The target is an SCP2 domain-containing protein from Gammaproteobacteria.

Target sequence: MKFWFLLLILGWRMRWLANHNDAFKEKLEEKDTVLQFRTESAKVARYYIIRDQKVKPCAGLHPKPNMCMSFKDAEYAYRTIMNASKDKMAFMKGMGSKEIVVTGEAQEMMWFMSLIKFFPPKKKKK

Starting minibinder sequence: DEEEEEEEEELLEEIEELIEEQDQAQEIAEAILQEAERRGDPRAERAVKRAVFEMGFQLFNLVLAVLAKEAARRAD

Co-folded model of the target and the binder:
């Protein structure tokens, strides 16, 4: 339940950035790709179609995502994400235990990581 | 209320530092991966990919958590 909210926020942020941030939009240049986030049972699943420098958030599973992040279940996903500041090793431990599985080409994952710098909320004016 | 804003500002500053560190790590990783591919060294390639991706996705989770807290705060 709360994991679905995190995925909703992610979709809103990426779509907003694609429409309002020229540097983020530039990172989407020539991309035609699908990012999937899910639980193992797919009780929570959203994917994001990135094409023509736009982001389209969708509910459910895409048949052939280019990158997929899968968590054991929604409670685990929510806890792991929301505690990231307190447990700096949480993702590594989750991958080691197979409670988190990420699939996709290395270049796709590197590209996705290059987007992270755009996601934080802006600091208030100074 | 003020304590929450100060904690959020400190976390955002930490995130900016982590982003810079991640960018540097990715540049180094790209260079190492290119050399590993040229030499056909799959162990080095796997190790670099694993370390960089685990760091980057951990940072992504941290940033997503901050976004969600902001969104929840604005809803109230």
């Amino acid at each position: 339940m709360k994991f679905w909210f995190l995925l909703l926020i992610l979709g809103w942020r990426m779509r907003w950035l694609a429409n309002h941030n020229d540097a983020f939009k530039e990172k989407l240049e020539e991309k035609d790709t699908v990012l999937q986030f899910r639980t193992e049972s797919a009780k929570v699943a959203r994917y994001y179609i990135i094409r023509d420098q736009k982001v389209k958030p969708c509910a459910g599973l895409h048949p052939k995502p280019n990158m997929c992040m899968s968590f054991k279940d929604a409670e685990y996903a929510y806890r792991t994400i929301m505690n990231a500041s307190k447990d700096k090793m949480a993702f590594m431990k989750g991958m080691g235990s197979k409670e988190i599985v990420v699939t996709g080409e290395a270049q796709e994952m590197m590209w996705f990581m290059s987007l992270i710098k755009f996601f934080p909320p802006k600091k208030k004016k100074k | 209320d003020e304590e929450e804003e100060e904690e959020e500002e400190e976390l955002l500053e930490e995130i900016e530092e982590l982003i810079e560190e991640q960018d540097q790590a990715q540049e180094i990783a790209e260079a190492i991966l290119q050399e590993a591919e040229r030499r056909g060294d799959p162990r080095a390639e796997r190790a670099v990919k694993r370390a960089v991706f685990e760091m980057g996705f951990q940072l992504f989770n941290l940033v997503l958590a901050v976004l969600a807290k902001e969104a929840a705060r604005r809803a109230d």

All structures and outcomes described here are computed predictions, and none has been checked by experiment.

What do L11I and L67E do to the starting design? Binder L11 rests on target S85, and binder L67 on target R13, F119 and P121. The pair is predicted to diminish binding and is dropped. I11 has no lasting contact, while E67 forms a salt bridge with R13 but leaves F119 and P121. The new charge pairing probably does not repay the lost packing.

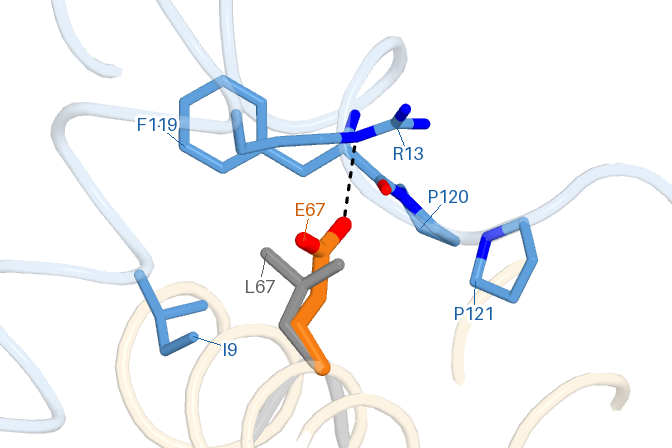
L67E near target R13, F119 and P121, with the old side chain gray, the new one orange and target residues blue. Each close-up shows one of several predicted models, with close polar atoms joined by dashes; the description keeps to bonds found in a majority of the models.

How does the binder fare with F57E and L67Y? Its F57, on the second helix, sits among target M67, M69, F91, V102, M109, F112 and M113, and its L67 meets target R13, F119 and P121. The predicted effect is strongly negative. No reliable bound arrangement emerges, so the new contacts are unknown, but burying glutamate's charge in such a hydrophobic pocket would likely be costly.

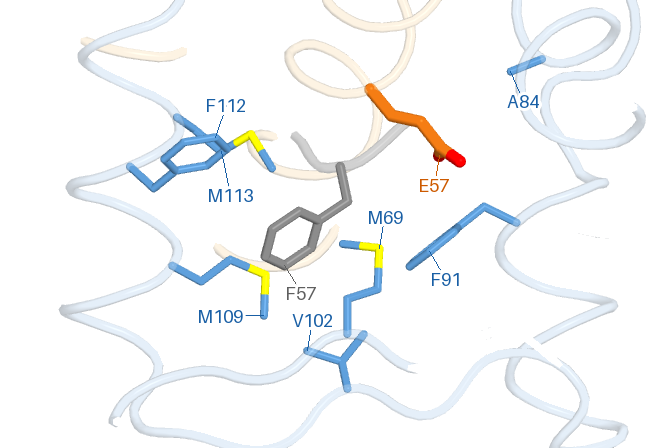
F57E among target M69, F91, V102, M109, F112 and M113.

What about L12D, E13Q and F53A? Binder L12 grazes target P121, binder E13 pairs with target K123, and binder F53 covers target A106, M109, M110 and M113. Predicted binding diminishes sharply. D12 only brushes K123, Q13 loses the salt bridge, and A53 hardly reaches M109 and M113. Uncovering the methionine-rich patch is a plausible cause, though the mutations cannot be separated.

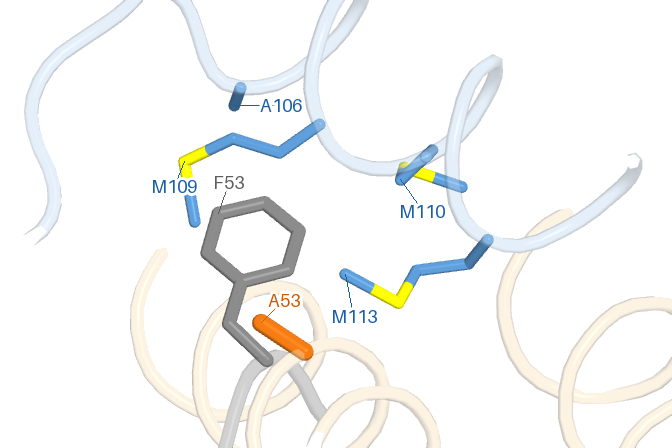
F53A beside target A106, M109, M110 and M113.

What follows from D23E, V52K and L67D? Binder D23 lies just within reach of target K117, as binder V52 does of target M110 and M113; binder L67 leans on target R13, F119 and P121. This step is predicted to diminish binding greatly. E23 stays marginal, K52 meets M110, and D67 forms a salt bridge with R13 but leaves P121. Binder Q26 also loses its packing and backbone hydrogen bond with M110, suggesting that the added charges unsettle largely nonpolar contacts.

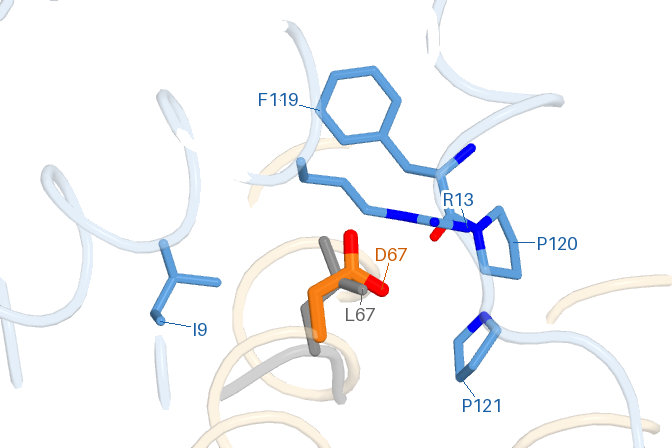
L67D with target I9, R13, F119, P120 and P121.

How do I15Q, I19Y and F57L play out? On the binder's first helix, I15 skims target P120 and I19 lies against target K117, while its F57 fills the hydrophobic pocket. The predicted effect is heavily negative. The complex cannot be modelled with confidence. Leucine may be too small to replace the ring, but either of the other mutations could also be responsible.

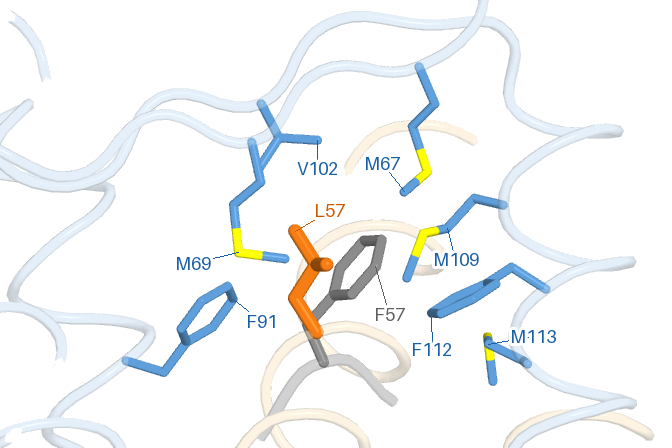
F57L surrounded by target M67, M69, F91, V102, M109, F112 and M113.

What does L59F do by itself? Binder L59 sits against target I116. The mutation is predicted to diminish binding substantially, so the starting design remains the best design so far. F59 still meets I116, and binder D23 gains a salt bridge with target K117. These contacts do not explain the result; the rigid ring may simply fit less well.

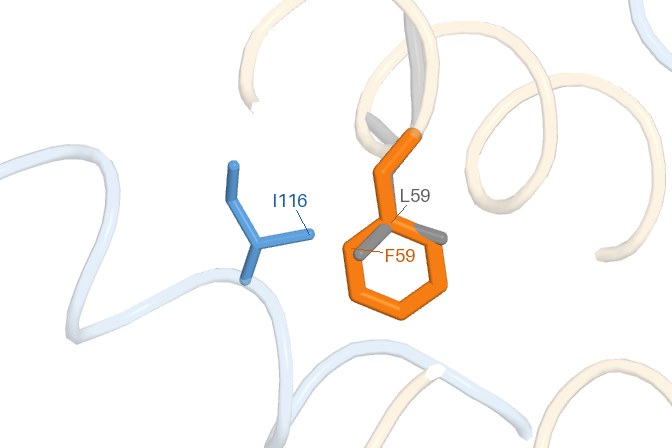
L59F next to target I116.

What happens with V52I, E54I and N61F? In the binder, V52 grazes target M110 and M113, E54 touches target M92, and N61 touches target I81. Together they are predicted to boost binding, and all are carried forward. I52 remains peripheral, I54 adds target F91, and F61 nestles among target M69, F71, T80, I81, F91 and I100. Matching hydrophobic surroundings with nonpolar side chains probably helps, although no single mutation can claim the gain.

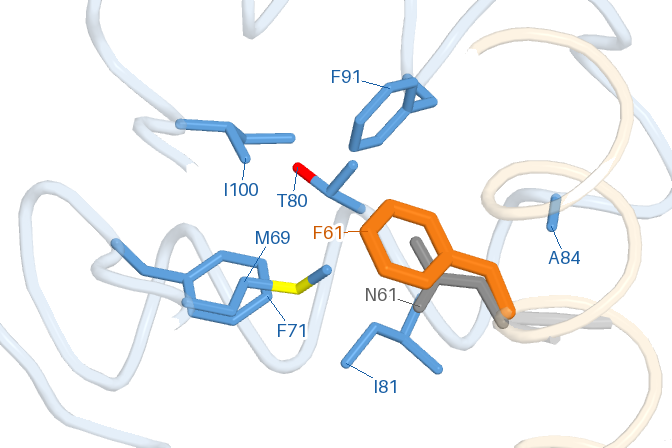
N61F among target M69, F71, T80, I81, F91 and I100.

How does this new design respond to L62Y and L64E? Binder L62 contacts target A84 and S85, and binder L64 contacts target L6, L10 and I81. The predicted effect is negative, and neither is kept. Y62 gives up A84, and E64 gives up L10. Glutamate seems poorly matched to these aliphatic neighbors, and tyrosine may be an awkward fit too.

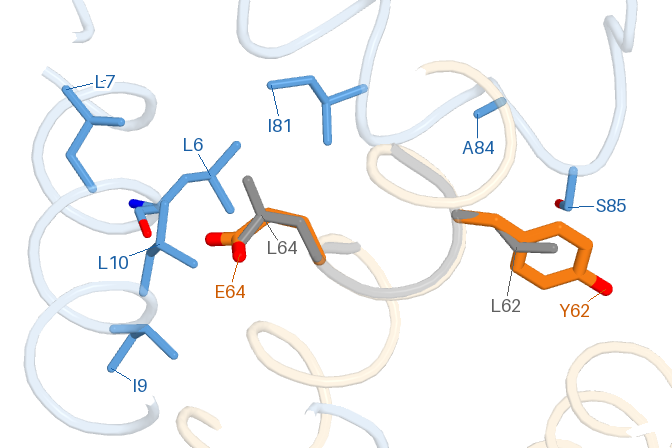
L64E and L62Y with target L6, L10, I81, A84 and S85.

What comes of E6I, F61I and A68L? Binder E6 has no stable partner, binder F61 occupies the pocket around target F71, and binder A68 lightly touches the target's N-terminal region. The combination is predicted to diminish binding. I6 stays unengaged and L68 finds target Y78 and M82, but I61, lying on target I81, A84 and F91, no longer reaches M69, F71, T80 or I100. This suggests that reach matters at position 61, as well as hydrophobicity.

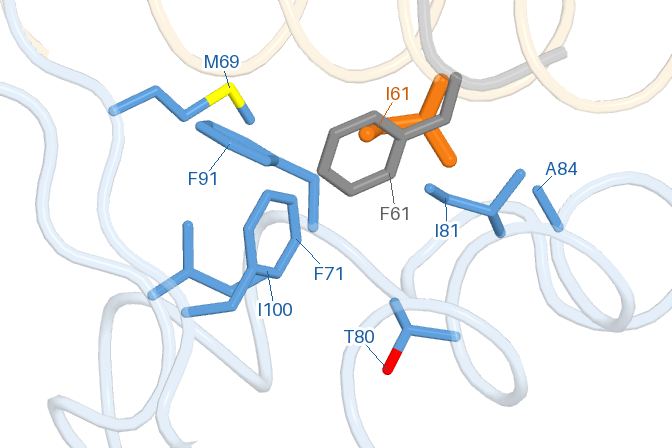
F61I with target M69, F71, T80, I81, A84, F91 and I100.

What if the mutations are E6N, L62K and A71L? Binder E6 is free of the target, binder L62 rests on target A84 and S85, and binder A71 on target F5 and I9. The predicted effect is large and negative. N6 remains free, K62 keeps the same neighbors, and L71 retains only I9. Binder Q58 loses hydrogen bonds to the backbone of target A84 and D87, and binder E14 loses its salt bridge with target K88. Lysine may disturb the fit along this stretch, though it is not tested alone.

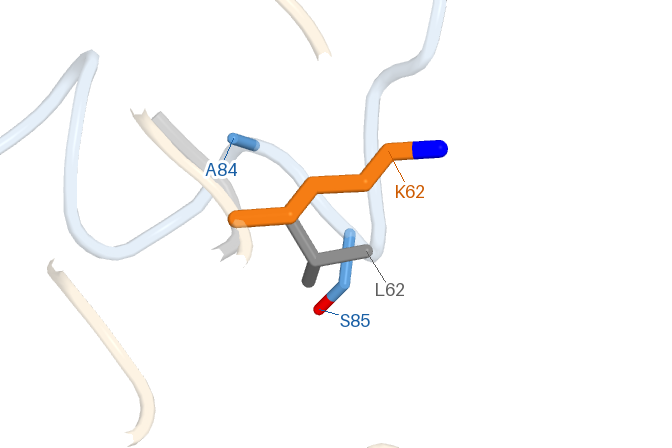
L62K beside target A84 and S85.

Where do E9D, F53W and F57E lead? Binder E9 makes no persistent contact, binder F53 covers the patch around target M110, and binder F57 fills the adjoining pocket. They are predicted to diminish binding severely. D9 finds no partner, and E57 keeps only target F91. W53 takes over the pocket, including target M67, M69, V102 and F112. The binder apparently shifts to bury a ring in place of the charge, and its Q58 loses backbone hydrogen bonds to target D87 and A90.

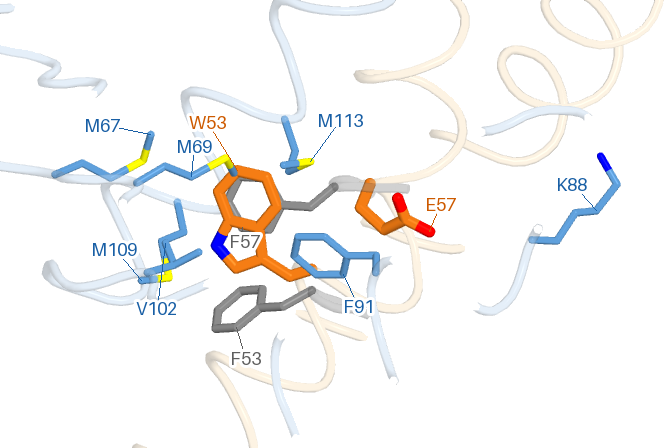
F53W and F57E with target M67, M69, F91, V102, M109 and M113.

And E9Y with F57K? Binder E9 is again unengaged, with binder F57 enclosed by the target's hydrophobic side chains. Here the predicted effect is strongly negative. Y9 makes no lasting contact, and K57 holds on to just target M69 and F91. Taken with the glutamate variants, this suggests that the pocket disfavors charge of either sign.

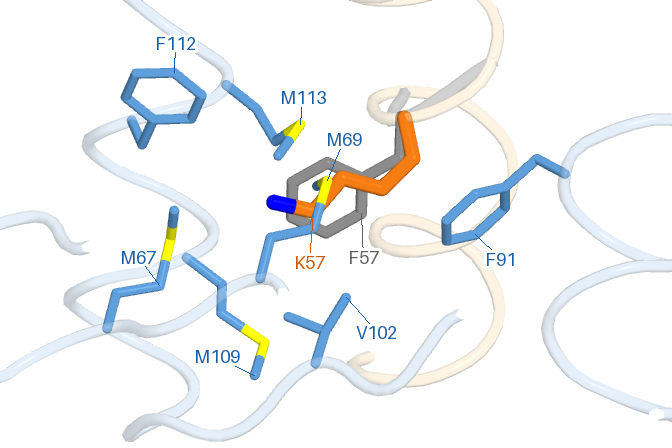
F57K among target M67, M69, F91, V102, M109, F112 and M113.

What is the effect of E14H and I52F? Binder E14 forms a salt bridge with target K88, and binder I52 brushes target M110 and M113. Predicted binding is essentially unchanged, so the best design so far stands. H14 loses the bridge, while F52 settles onto both methionines and binder Q26 stops packing against M110. The gains and losses may cancel.

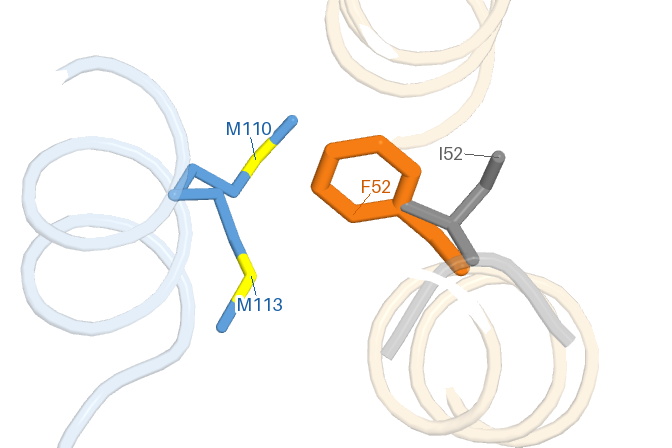
I52F next to target M110 and M113.

How do E13D and K49Q affect the design? In the best design so far, neither binder E13 nor binder K49 holds a steady contact. The predicted effect is positive, and both are kept. D13 forms a salt bridge with target K123, as E13 did in the starting design, and Q49 lies against target A106. Either contact could account for the gain.

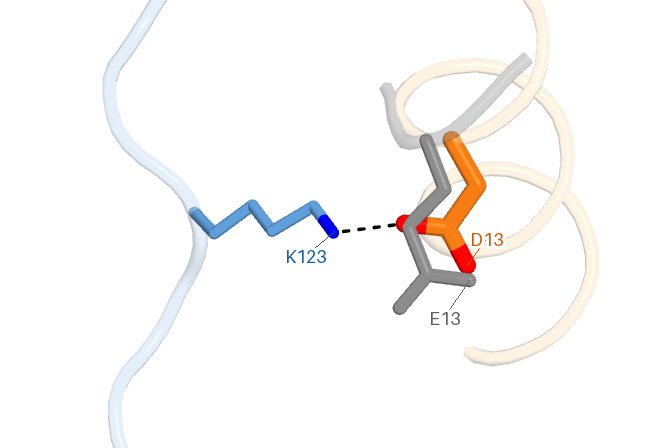
E13D with target K123.

What does E70H do alone? Binder E70, near the end of the second helix, only skims target P121. The mutation is predicted to boost binding and joins the design. H70 sits against P121, although binder L11 and I15 lose their packing on target S85 and P120, respectively. Aromatic rings often stack well on proline, which may be why histidine suits this loop better than glutamate.

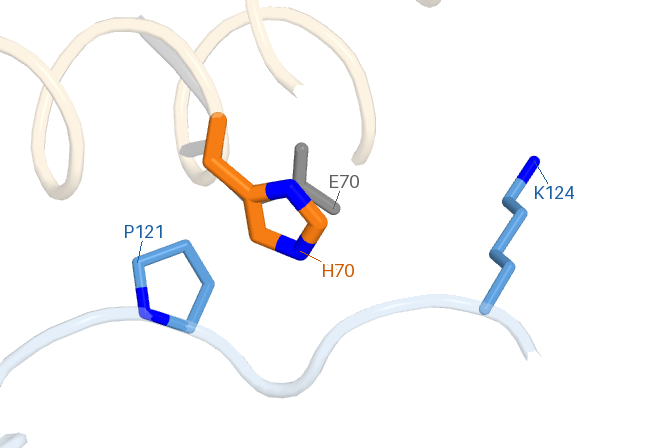
E70H near target P121 and K124.

What results from L12K, I54S and F60Y? Binder L12 now rests on target P121 and K123, binder I54 on target F91 and M92, and binder F60 among target L10, F37, F112, I116 and F119. Predicted binding diminishes greatly. K12 keeps its partners, and S54 adds target M95. Y60 hydrogen-bonds to the backbone of F112 and I116 but leaves L10 and F37. Its hydroxyl may pull the ring out of place, though the smaller, polar serine or a lysine beside K123 could also contribute.

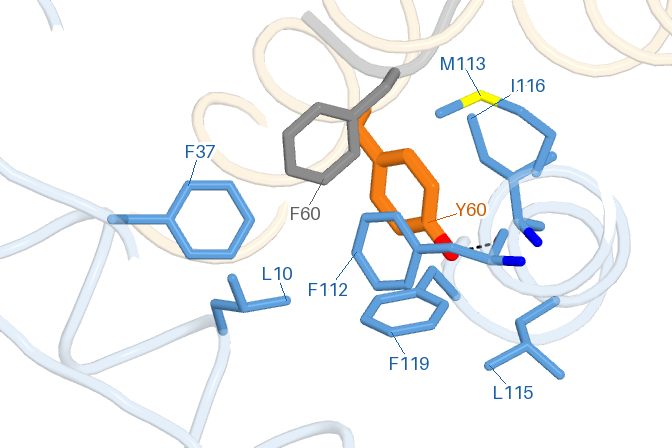
F60Y among target L10, F37, F112, M113, I116 and F119.

What about Q22L, D23E and A71V? Binder Q22 and D23 graze target M113 and K117, respectively, and binder A71 touches target I9. The predicted effect is positive, and all are retained. L22 lightly meets target M113 and I116, E23 forms a salt bridge with K117, and V71 stays on I9. Glutamate's reach and valine's added nonpolar surface may help, but D23E made no such bridge alongside V52K and L67D, so context seems to matter.

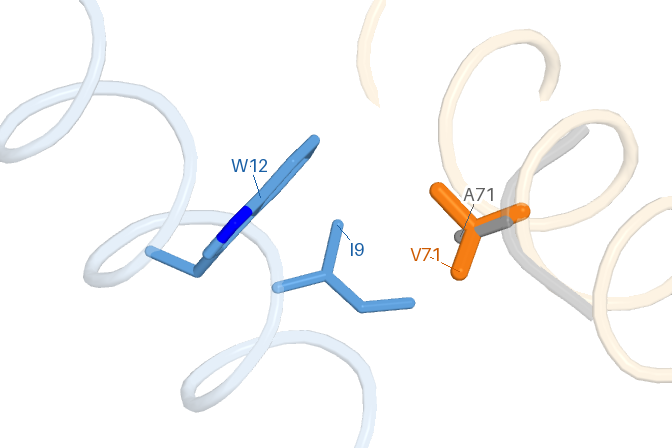
A71V beside target I9 and W12.

How do L12E and I15V turn out? Binder L12 lies on target P121 and K123, while binder I15 just reaches target P120. This step is predicted to diminish binding and is discarded. E12 keeps only a glancing contact with P121, V15 remains marginal, and binder E5 loses a salt bridge with target K124. Reduced hydrophobic cover for the proline loop is a likely reason.

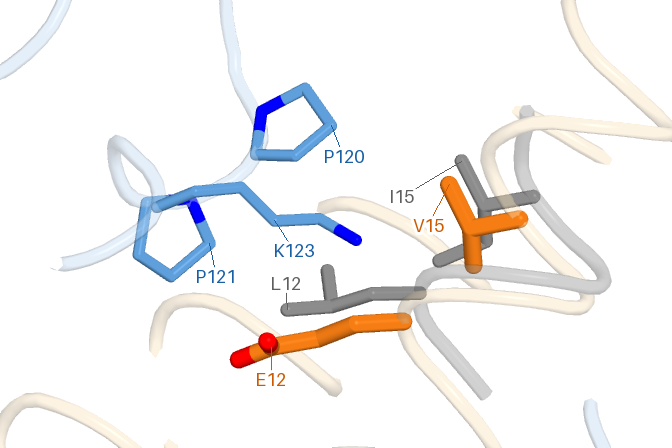
L12E and I15V with target P120, P121 and K123.

Which design is best overall? It carries E13D, Q22L, D23E, K49Q, V52I, E54I, N61F, E70H and A71V. Together these are predicted to boost binding greatly over the start, with a confidently modelled interface.

Final sequence: DEEEEEEEEELLDEIEELIEELEQAQEIAEAILQEAERRGDPRAERAVQRAIFIMGFQLFFLVLAVLAKHVARRAD

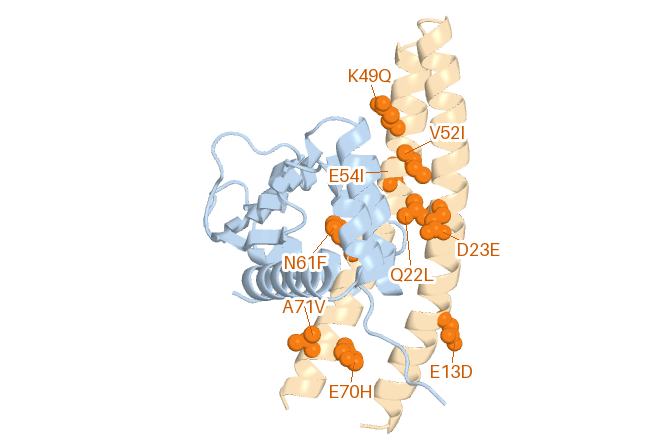
The final complex, with the target pale blue, the binder pale orange and side chains that differ from the start as orange spheres.

What does this target want from a binder? The predictions favor an aromatic core on the binder's second helix: F53 on the patch around target M110, F57 in the pocket lined by target M67 and V102, F60 toward target L10 and F37, and F61 toward target F71 and I100. Around it, they favor aliphatic side chains at binder positions 54, 59, 62, 64 and 67, and Q58 for hydrogen bonds to the target's backbone. At the rim, binder L12 and H70 cover target P121, and acidic residues at binder positions 13 and 23 pair with target K123 and K117.

The predictions disfavor phenylalanine at binder position 59. On the evidence of combined mutations, they also argue against shrinking the core rings, adding a hydroxyl at 60, or placing charge at 57, 62, 64 or 67, even where a new salt bridge forms.